# Reading a minibinder's interface with a bacterial methyltransferase

The surface this binder covers has a hydrophobic patch on a helix, bordered by a short loop and a strand that carry acidic side chains. It belongs to a putative bacterial methyltransferase, and the binder is a helical miniprotein of 75 residues. All structures and binding outcomes here are computed predictions, and none comes from an assay.

Target: MAKDVYGDALYDYHGSQRLHEPLLLHSSYGDIEEMPIEVFFREPEEFPEMEHIALALCDGHVLDVGAGVGCHALFLQNRGFEVDAIEHSQKACSIMKARGVKNVTCADFFKLTNKKYDTLLFLMNGIGLAGSIAGFRILLAHAKTLLTPVGQLLFDSSDISYLYEEYRITKPDHYLGEINFQYEYKGEFGDSFNWLYIDQLELIKIAREENWVVQILDEDDADQYLVRMEPRRDER

Starting binder: MKLAEELSKKSVEELVEIIREWLAEFIELEKKGEDPHEIRKKVVIAALILKKKVKYTDDEESKELVKTTLKRVLQ

Co-folded model of the target and the binder:
């Protein structure tokens, strides 16, 4: 079983409210970032406006995908929503339960079946779990099986193409938003994983090809955007 | 979302009046202790559409209304 160093850092922070060693994120474009662990434990007053907008637009039964330690799930739950949280990290899931999230599933989103939701929520670039453009098409097909007839996706993502010029990196042979990441914590390395950032133009193209209606709801000055999607249901 | 399509056809002046009206409704529901979710959603959608319409203009009054409205209903 691969080490969950991400979960280890969350666990240490949750237990002591401080982190003496950084959680580091290594990327395929060569950068090493410190992940400020406290961002995953933010109170609602600290949520970025774009996240608050997404939360305000949630409807019905919500699935919080890649729920982490449950800051968004708790927010929705406290406003009376029926919320299920799905998260792959066992330690993150244990923390969510300890923090009072009522419905936690520790599992692979792609293996979730026999459930229907009115909103699938992927915040903090949660659709990145798709790993690649091909994976994103699979994610969209899977999402159709989890949506009620009036269901929607709400998610944010970014255009990260600027990083290749900023760091003077040779562009890869694959979509520029397909990144390989690896966490490091206390000198231990987790397994590397593929993560996806998708720009607005590519998203609109894929949505058309996969029969989804797409609405770009908001964008900021840092190339981040918020989007709503729903399956195209009929010609009207 | 049919509401978003209908609101996109409104003028800036019309959207400003709609937002003020719906914000007043939101505040009244809060005072009564009633669930404001549906009106909050309408206000947010209207504010985002106004934001898009005025993004590249010099209409600072409308930009300020968007900012204050979102701050009020999202917290």

The binder's third helix lays V44, I45 and L48 across target I53 and L57, while L74 in its fourth helix meets target H52 and I53. Binder K41, K51 and K55 form salt bridges with target D59, D218 and E219, respectively. Binder H37 and K52 hydrogen-bond to the target backbone at C58 and I216.

Mutations always refer to the binder. Each mutant is compared with the parent, meaning the best design up to that point.

## 1. K52V/Q75A

Briefly, what does K52V/Q75A do to predicted binding?

Result: It impairs it severely. Binder K52 loses its hydrogen bond to the backbone of target I216 and its contact with L217. Valine cannot donate such a bond, and it ends up by target D59 as the binder changes pose. The terminal Q75 only grazes the target in the parent, making K52V the likelier cause.

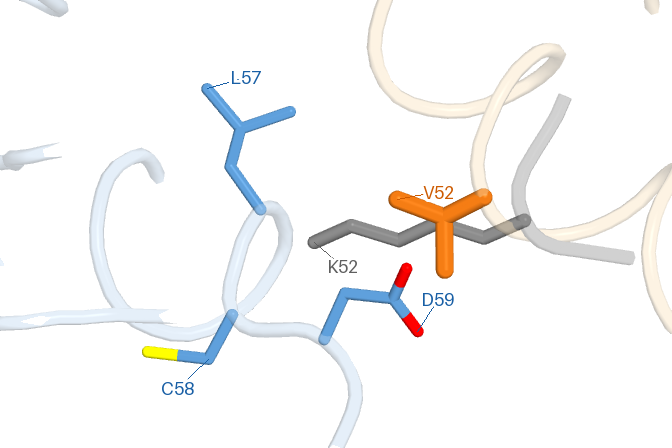
K52V near target L57, C58 and D59, with the parent overlaid on the new pose, the old side chain gray, the new one orange and target residues blue. Dashes in these pictures mark polar contacts in a single prediction; the text goes by what most predictions agree on, which may be fewer bonds.

## 2. L48E/L70V

Would L48E/L70V outcompete the parent for the target?

Result: Plausibly not; they are predicted to be evenly matched, and the parent stays. Binder position 48 loses contact with target I53 and puts a negative charge beside D218, which looks unfavorable. In helix 4, V70 settles against target E49, which leucine only brushes. The effects may offset each other, or both may be small.

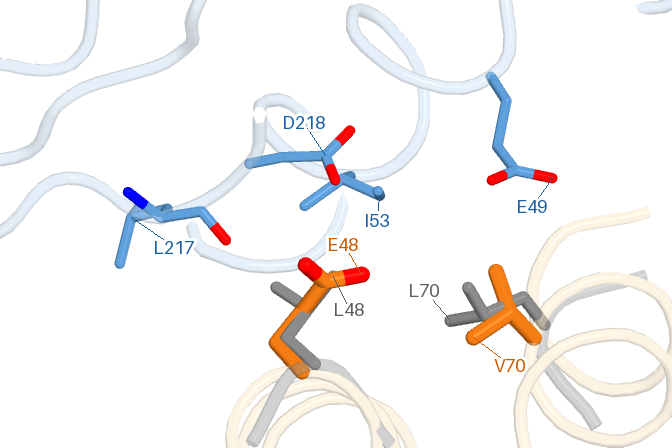
L48E and L70V with target E49, I53, L217 and D218.

## 3. K41N/L70Y

Does K41N/L70Y weaken the interaction?

Result: Yes, the predicted interaction is weaker. The short, neutral asparagine gives up the salt bridge to target D59, and binder H37 loses target F81. Y70 reaches target E49 and I53, but binder L74 shifts from I53 to A56. New polar contacts from binder R40 and K51 apparently fail to compensate.

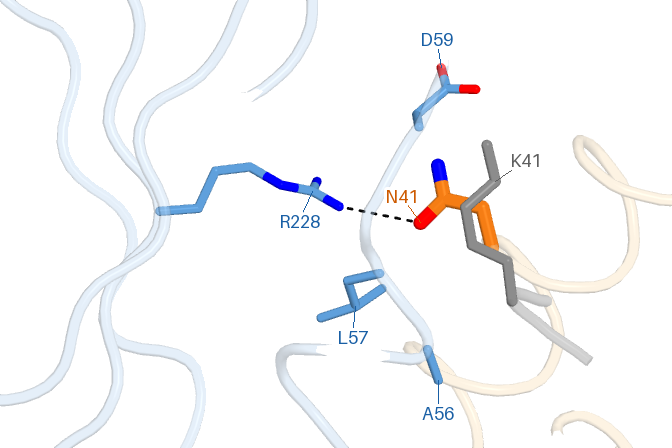
K41N with target A56, L57, D59 and R228.

## 4. A4L/K55E

Does A4L/K55E gain or lose affinity relative to the parent?

Result: It loses a great deal of predicted affinity. Reversing the charge at binder position 55 removes the salt bridge to target E219. The pose changes, leaving E55 near another acid, target D59, and L4 of helix 1 on target I53 and A56. Repulsion may dislodge the binder, or the new leucine may favor a rival arrangement.

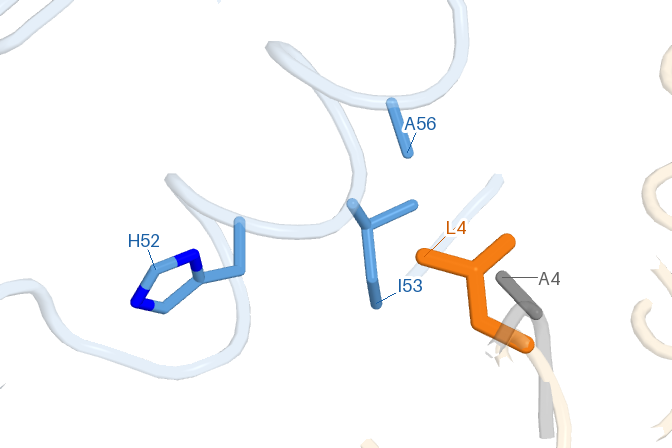
A4L with target H52, I53 and A56, the parent overlaid on the new pose.

## 5. L29K/Q75K

Is L29K/Q75K something I would regret ordering?

Result: No, predicted binding improves, and this mutant becomes the parent. Where Q75 makes only fleeting contacts, K75 hydrogen-bonds through its backbone to target R79. Lysine may also suit the nearby target acid E45, although no salt bridge appears. Position 29, in helix 2, has no lasting target contact either way, and neither mutation is tested alone.

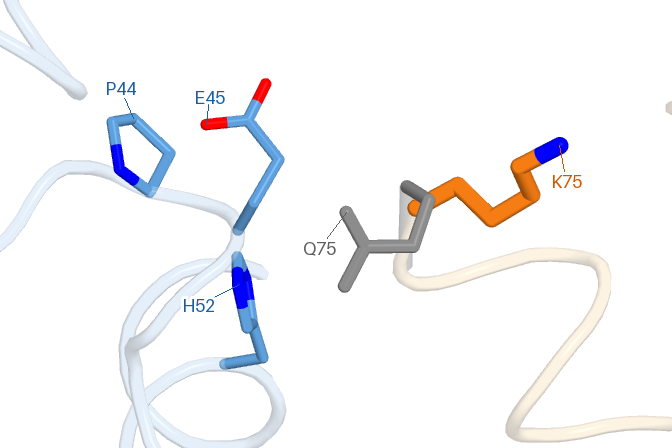
Q75K with target P44, E45 and H52.

## 6. R40L/K52L

In short, how does R40L/K52L affect predicted binding?

Result: It impairs it badly. Removing binder R40 relieves a like-charge pairing with target R79 but forfeits the contact with A56. L52 cannot hydrogen-bond to target I216 and, in an altered pose, lies against L57 and D59. As in mutant 1, the binder may be missing a polar anchor on the strand.

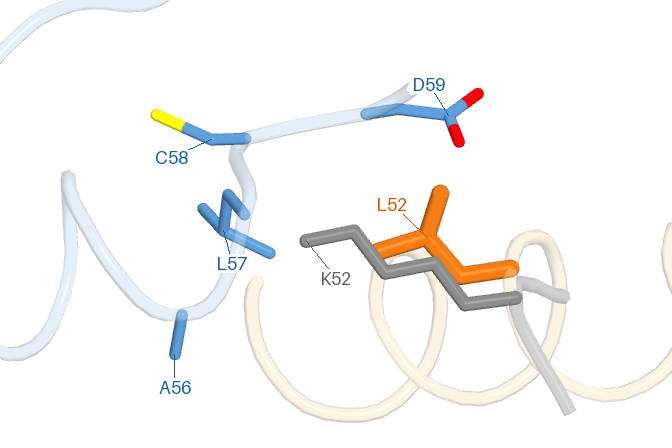
K52L with target A56, L57, C58 and D59, the parent overlaid on the new pose.

## 7. K55R/S62T

Would K55R/S62T beat the parent to the target?

Result: No, it is predicted to lose. Arginine keeps the positive charge, yet the binder moves, and R55 pairs with target D59 and D118 instead of E219 while touching V150. Position 62, in helix 4, stays off the interface. Charge alone may not be enough at 55, though S62T could act through the binder's fold.

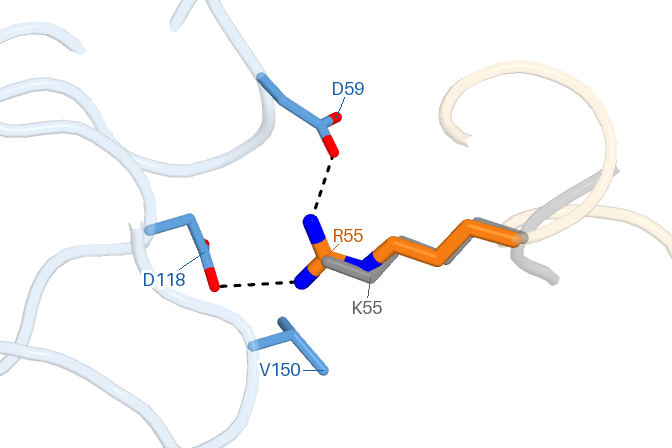
K55R with target D59, D118 and V150, the parent overlaid on the new pose.

## 8. H37F/L74V

Does H37F/L74V loosen the binder's hold?

Result: Yes, the modelled interaction weakens sharply. Phenylalanine cannot make histidine's hydrogen bond to the backbone of target C58, and the shorter valine gives up leucine's place on target H52 and I53. The binder reorients, with F37 at target E219 and V74 at Q215. Either loss could be responsible.

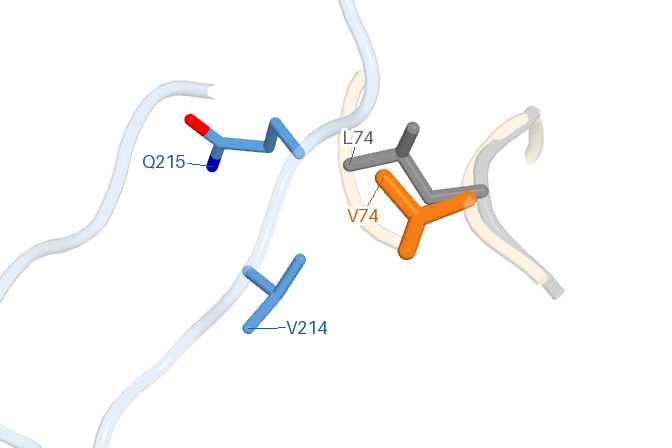
L74V with target V214 and Q215, the parent overlaid on the new pose.

## 9. R40Y/L70E

Is affinity gained or lost with R40Y/L70E?

Result: Predicted affinity falls steeply. In the parent, binder L70 rests against target E49, so a glutamate there would bring like charges together. That may explain the changed pose, in which Y40 has left target A56 and both new residues merely skim the target strand at Q215 and I216.

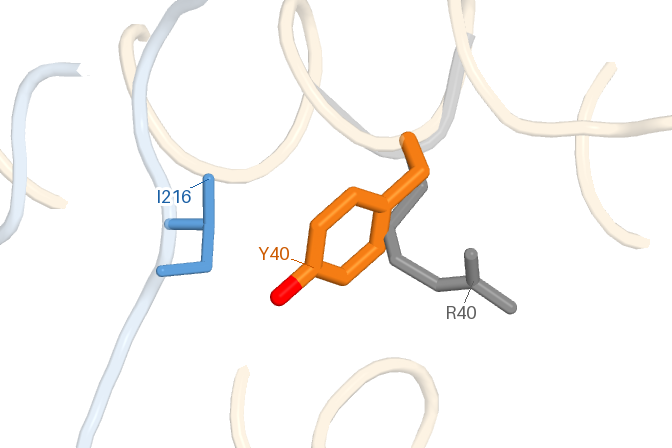
R40Y with target I216, the parent overlaid on the new pose.

## 10. R40Y/I45L

Would I regret ordering R40Y/I45L?

Result: Probably; predicted binding gets worse. Y40 keeps the contact with target A56, but L45 loses isoleucine's contact with L57, even as binder V44 picks up target I53. Leucine has the same size but branches differently, so shape may matter here. The pose survives R40Y this time, which casts more suspicion on L70E in mutant 9.

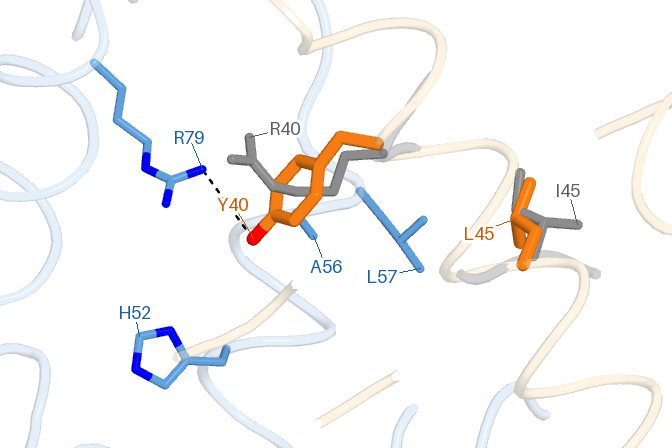
R40Y and I45L with target H52, A56, L57 and R79.

## 11. R40L/L74P

Briefly, what happens to predicted binding with R40L/L74P?

Result: It is greatly impaired. The pose shifts and neither new residue holds on to the target, so positions 40 and 74 lose target A56, H52 and I53. Proline lacks leucine's reach and a backbone NH, and it probably disturbs the end of helix 4.

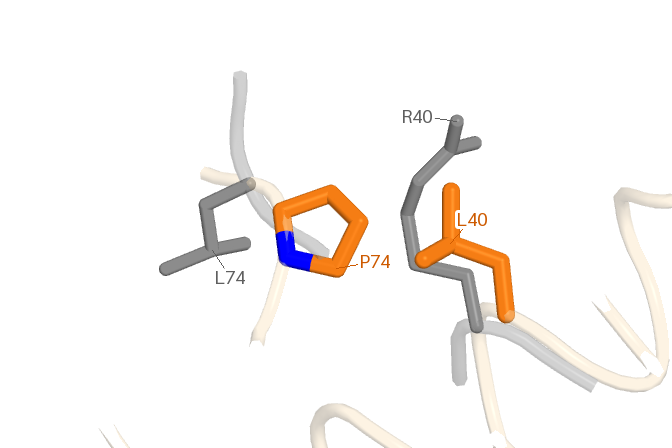
L74P and R40L, the parent overlaid on the new pose, with no target residue near enough to draw.

## 12. L48M/L74R

Would L48M/L74R outcompete the parent?

Result: No, it is expected to lose by a wide margin. Arginine brings a charge to the largely nonpolar spot by target H52 and I53, and it finds no stable partner. In the new pose, M48 trades target I53, L217 and D218 for L57, Q215 and R228. Since position 48 accepts glutamate in mutant 2, L74R is the stronger suspect.

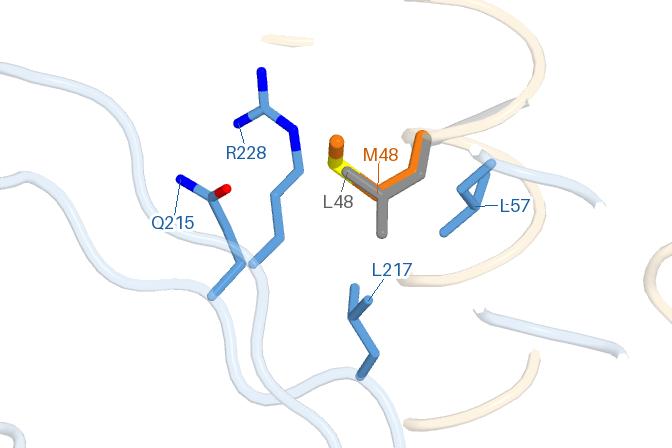
L48M with target L57, Q215, L217 and R228, the parent overlaid on the new pose.

## 13. K52I/L70Y

Does K52I/L70Y weaken the interaction?

Result: Yes, the predicted weakening is large. I52 loses the hydrogen bond to target I216 and gains nothing, and binder L48 lets go of target D218. Y70 adds target I53 to its contact with E49. Even with the pose retained, extra hydrophobic contact apparently cannot replace the hold on the strand, though tyrosine may carry its own cost.

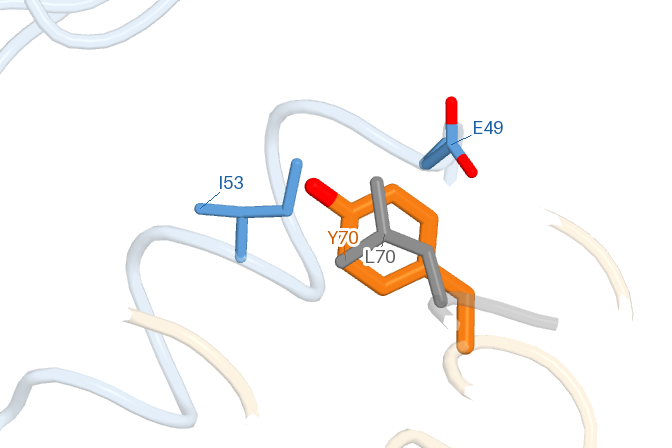
L70Y with target E49 and I53.

## 14. L48Y/L70F

Does L48Y/L70F raise or lower affinity?

Result: It lowers predicted affinity greatly. The prediction settles on no reliable binding arrangement, so there are no new contacts to interpret. In the parent, L48 sits between target I53, L217 and D218, and L70 against E49. The aromatic rings may be too bulky for these places.

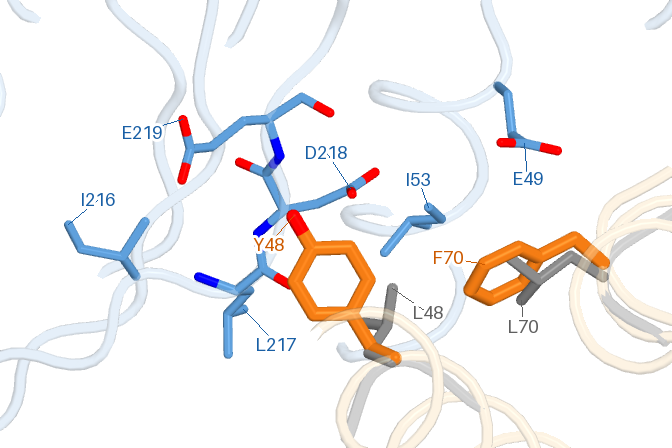
L48Y and L70F, laid onto the parent's pose, with target E49, I53 and I216 to E219.

## 15. K2E/D35N

Is K2E/D35N an order I would regret?

Result: No, it improves predicted binding and becomes the parent, keeping L29K/Q75K. Neither position, in helix 1 and in the loop before helix 3, makes a lasting target contact before or after. The contacts therefore do not explain the gain, which might come from the binder's own stability or charge distribution.

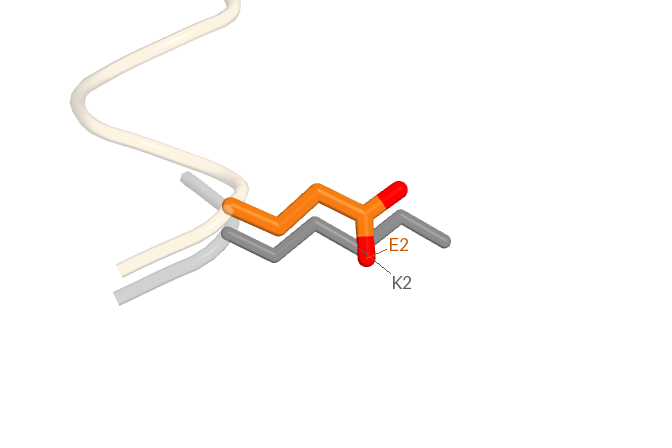
K2E, with no target residue near enough to draw.

## 16. V44L/L74M

In short, what does V44L/L74M do to predicted binding?

Result: It impairs it heavily. Both residues touch more of the target, L44 adding I53 and M74 adding E49, and binder M1 gains target V213. However, binder R40 loses target A56. The longer side chains may crowd a snug interface, so more contact need not mean a better fit.

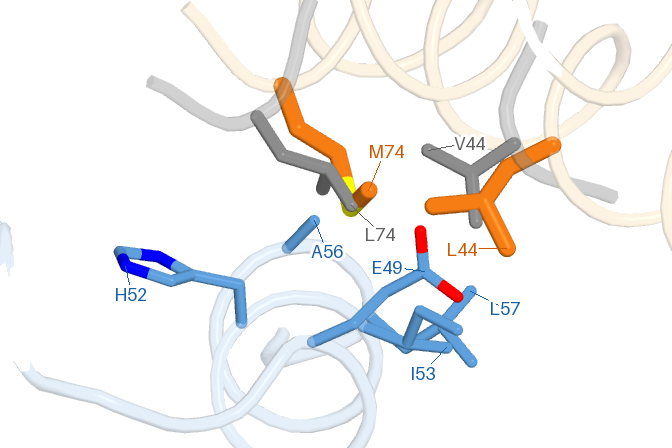
L74M and V44L with target E49, H52, I53, A56 and L57.

## 17. K52L/L74S

Would K52L/L74S win the target from the parent?

Result: No, it is predicted to fall far behind. Serine is probably too small and polar to cover target H52 and I53, and it makes no lasting contact. L52 again loses the hydrogen bond to target I216 and lands by L57 and D59 in a different pose.

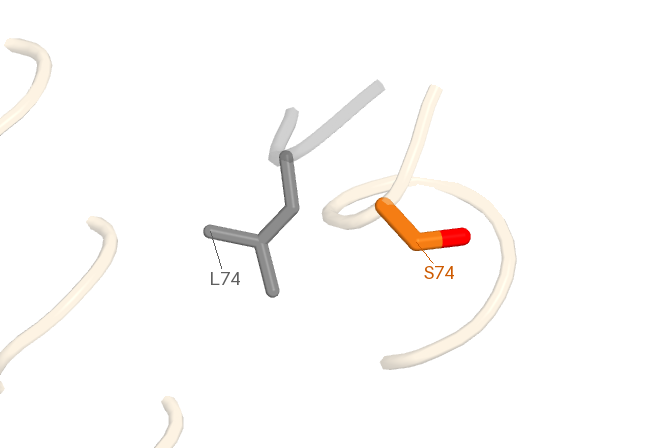
L74S, the parent overlaid on the new pose, with no target residue near enough to draw.

## 18. V44F/L74Y

Does V44F/L74Y weaken the interaction?

Result: Yes, drastically in the prediction, which yields no trustworthy arrangement of the complex. In the parent, V44 fits against target L57, and L74 against target H52 and I53. Large rings may overfill these sites, consistent with the crowding suggested by mutant 16.

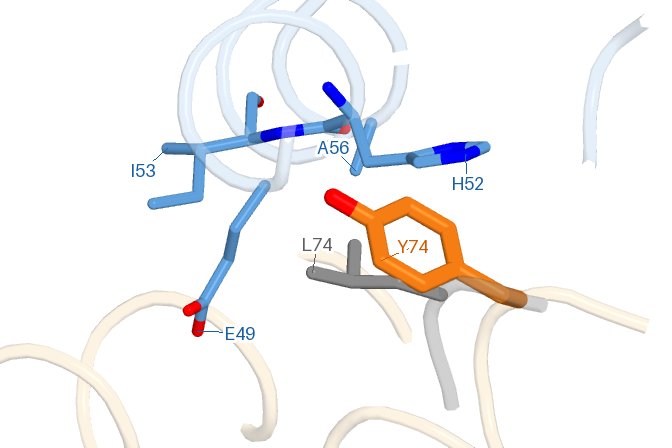
L74Y with target E49, H52, I53 and A56.

## What this target wants from a binder

The best design is mutant 15, carrying K2E/L29K/D35N/Q75K. It is predicted to bind far better than the starting binder, with a confidently modelled interface. None of the changed residues makes a steady target contact there, not even K75, so the gain appears indirect.

Final binder: MELAEELSKKSVEELVEIIREWLAEFIEKEKKGENPHEIRKKVVIAALILKKKVKYTDDEESKELVKTTLKRVLK

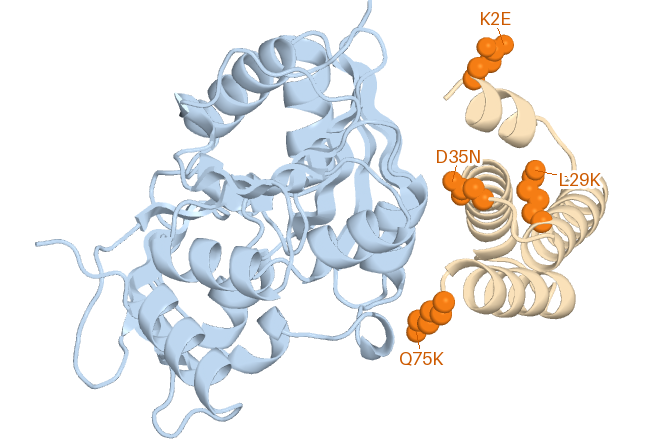
The final complex, with the target pale blue, the binder pale orange and side chains that differ from the start as orange spheres.

Because the mutations come in pairs, preferences at single positions are inferences. The predictions favor compact aliphatic side chains over target H52, I53 and L57: binder V44, I45, L48 and L74. Every mutant that replaces L74 fares far worse. Position 48 is more forgiving, accepting glutamate alongside L70V, and leucine or valine suits position 70 beside target E49.

Around that center, the predictions favor hydrogen-bond donors and positive charge. Binder H37 bonds to target C58 and D59, K41 pairs with D59, K51 pairs with D218, and K52 bonds to the backbone of I216. They also favor keeping R40 against target A56, and lysine at 55, although its bridge to target E219 is not a steady feature of the final model.

The changes they disfavor are hydrophobic replacements for K52, aromatic rings at 44, 48, 70 or 74, and acids at 55 or 70, where the binder faces the target's own negative charge.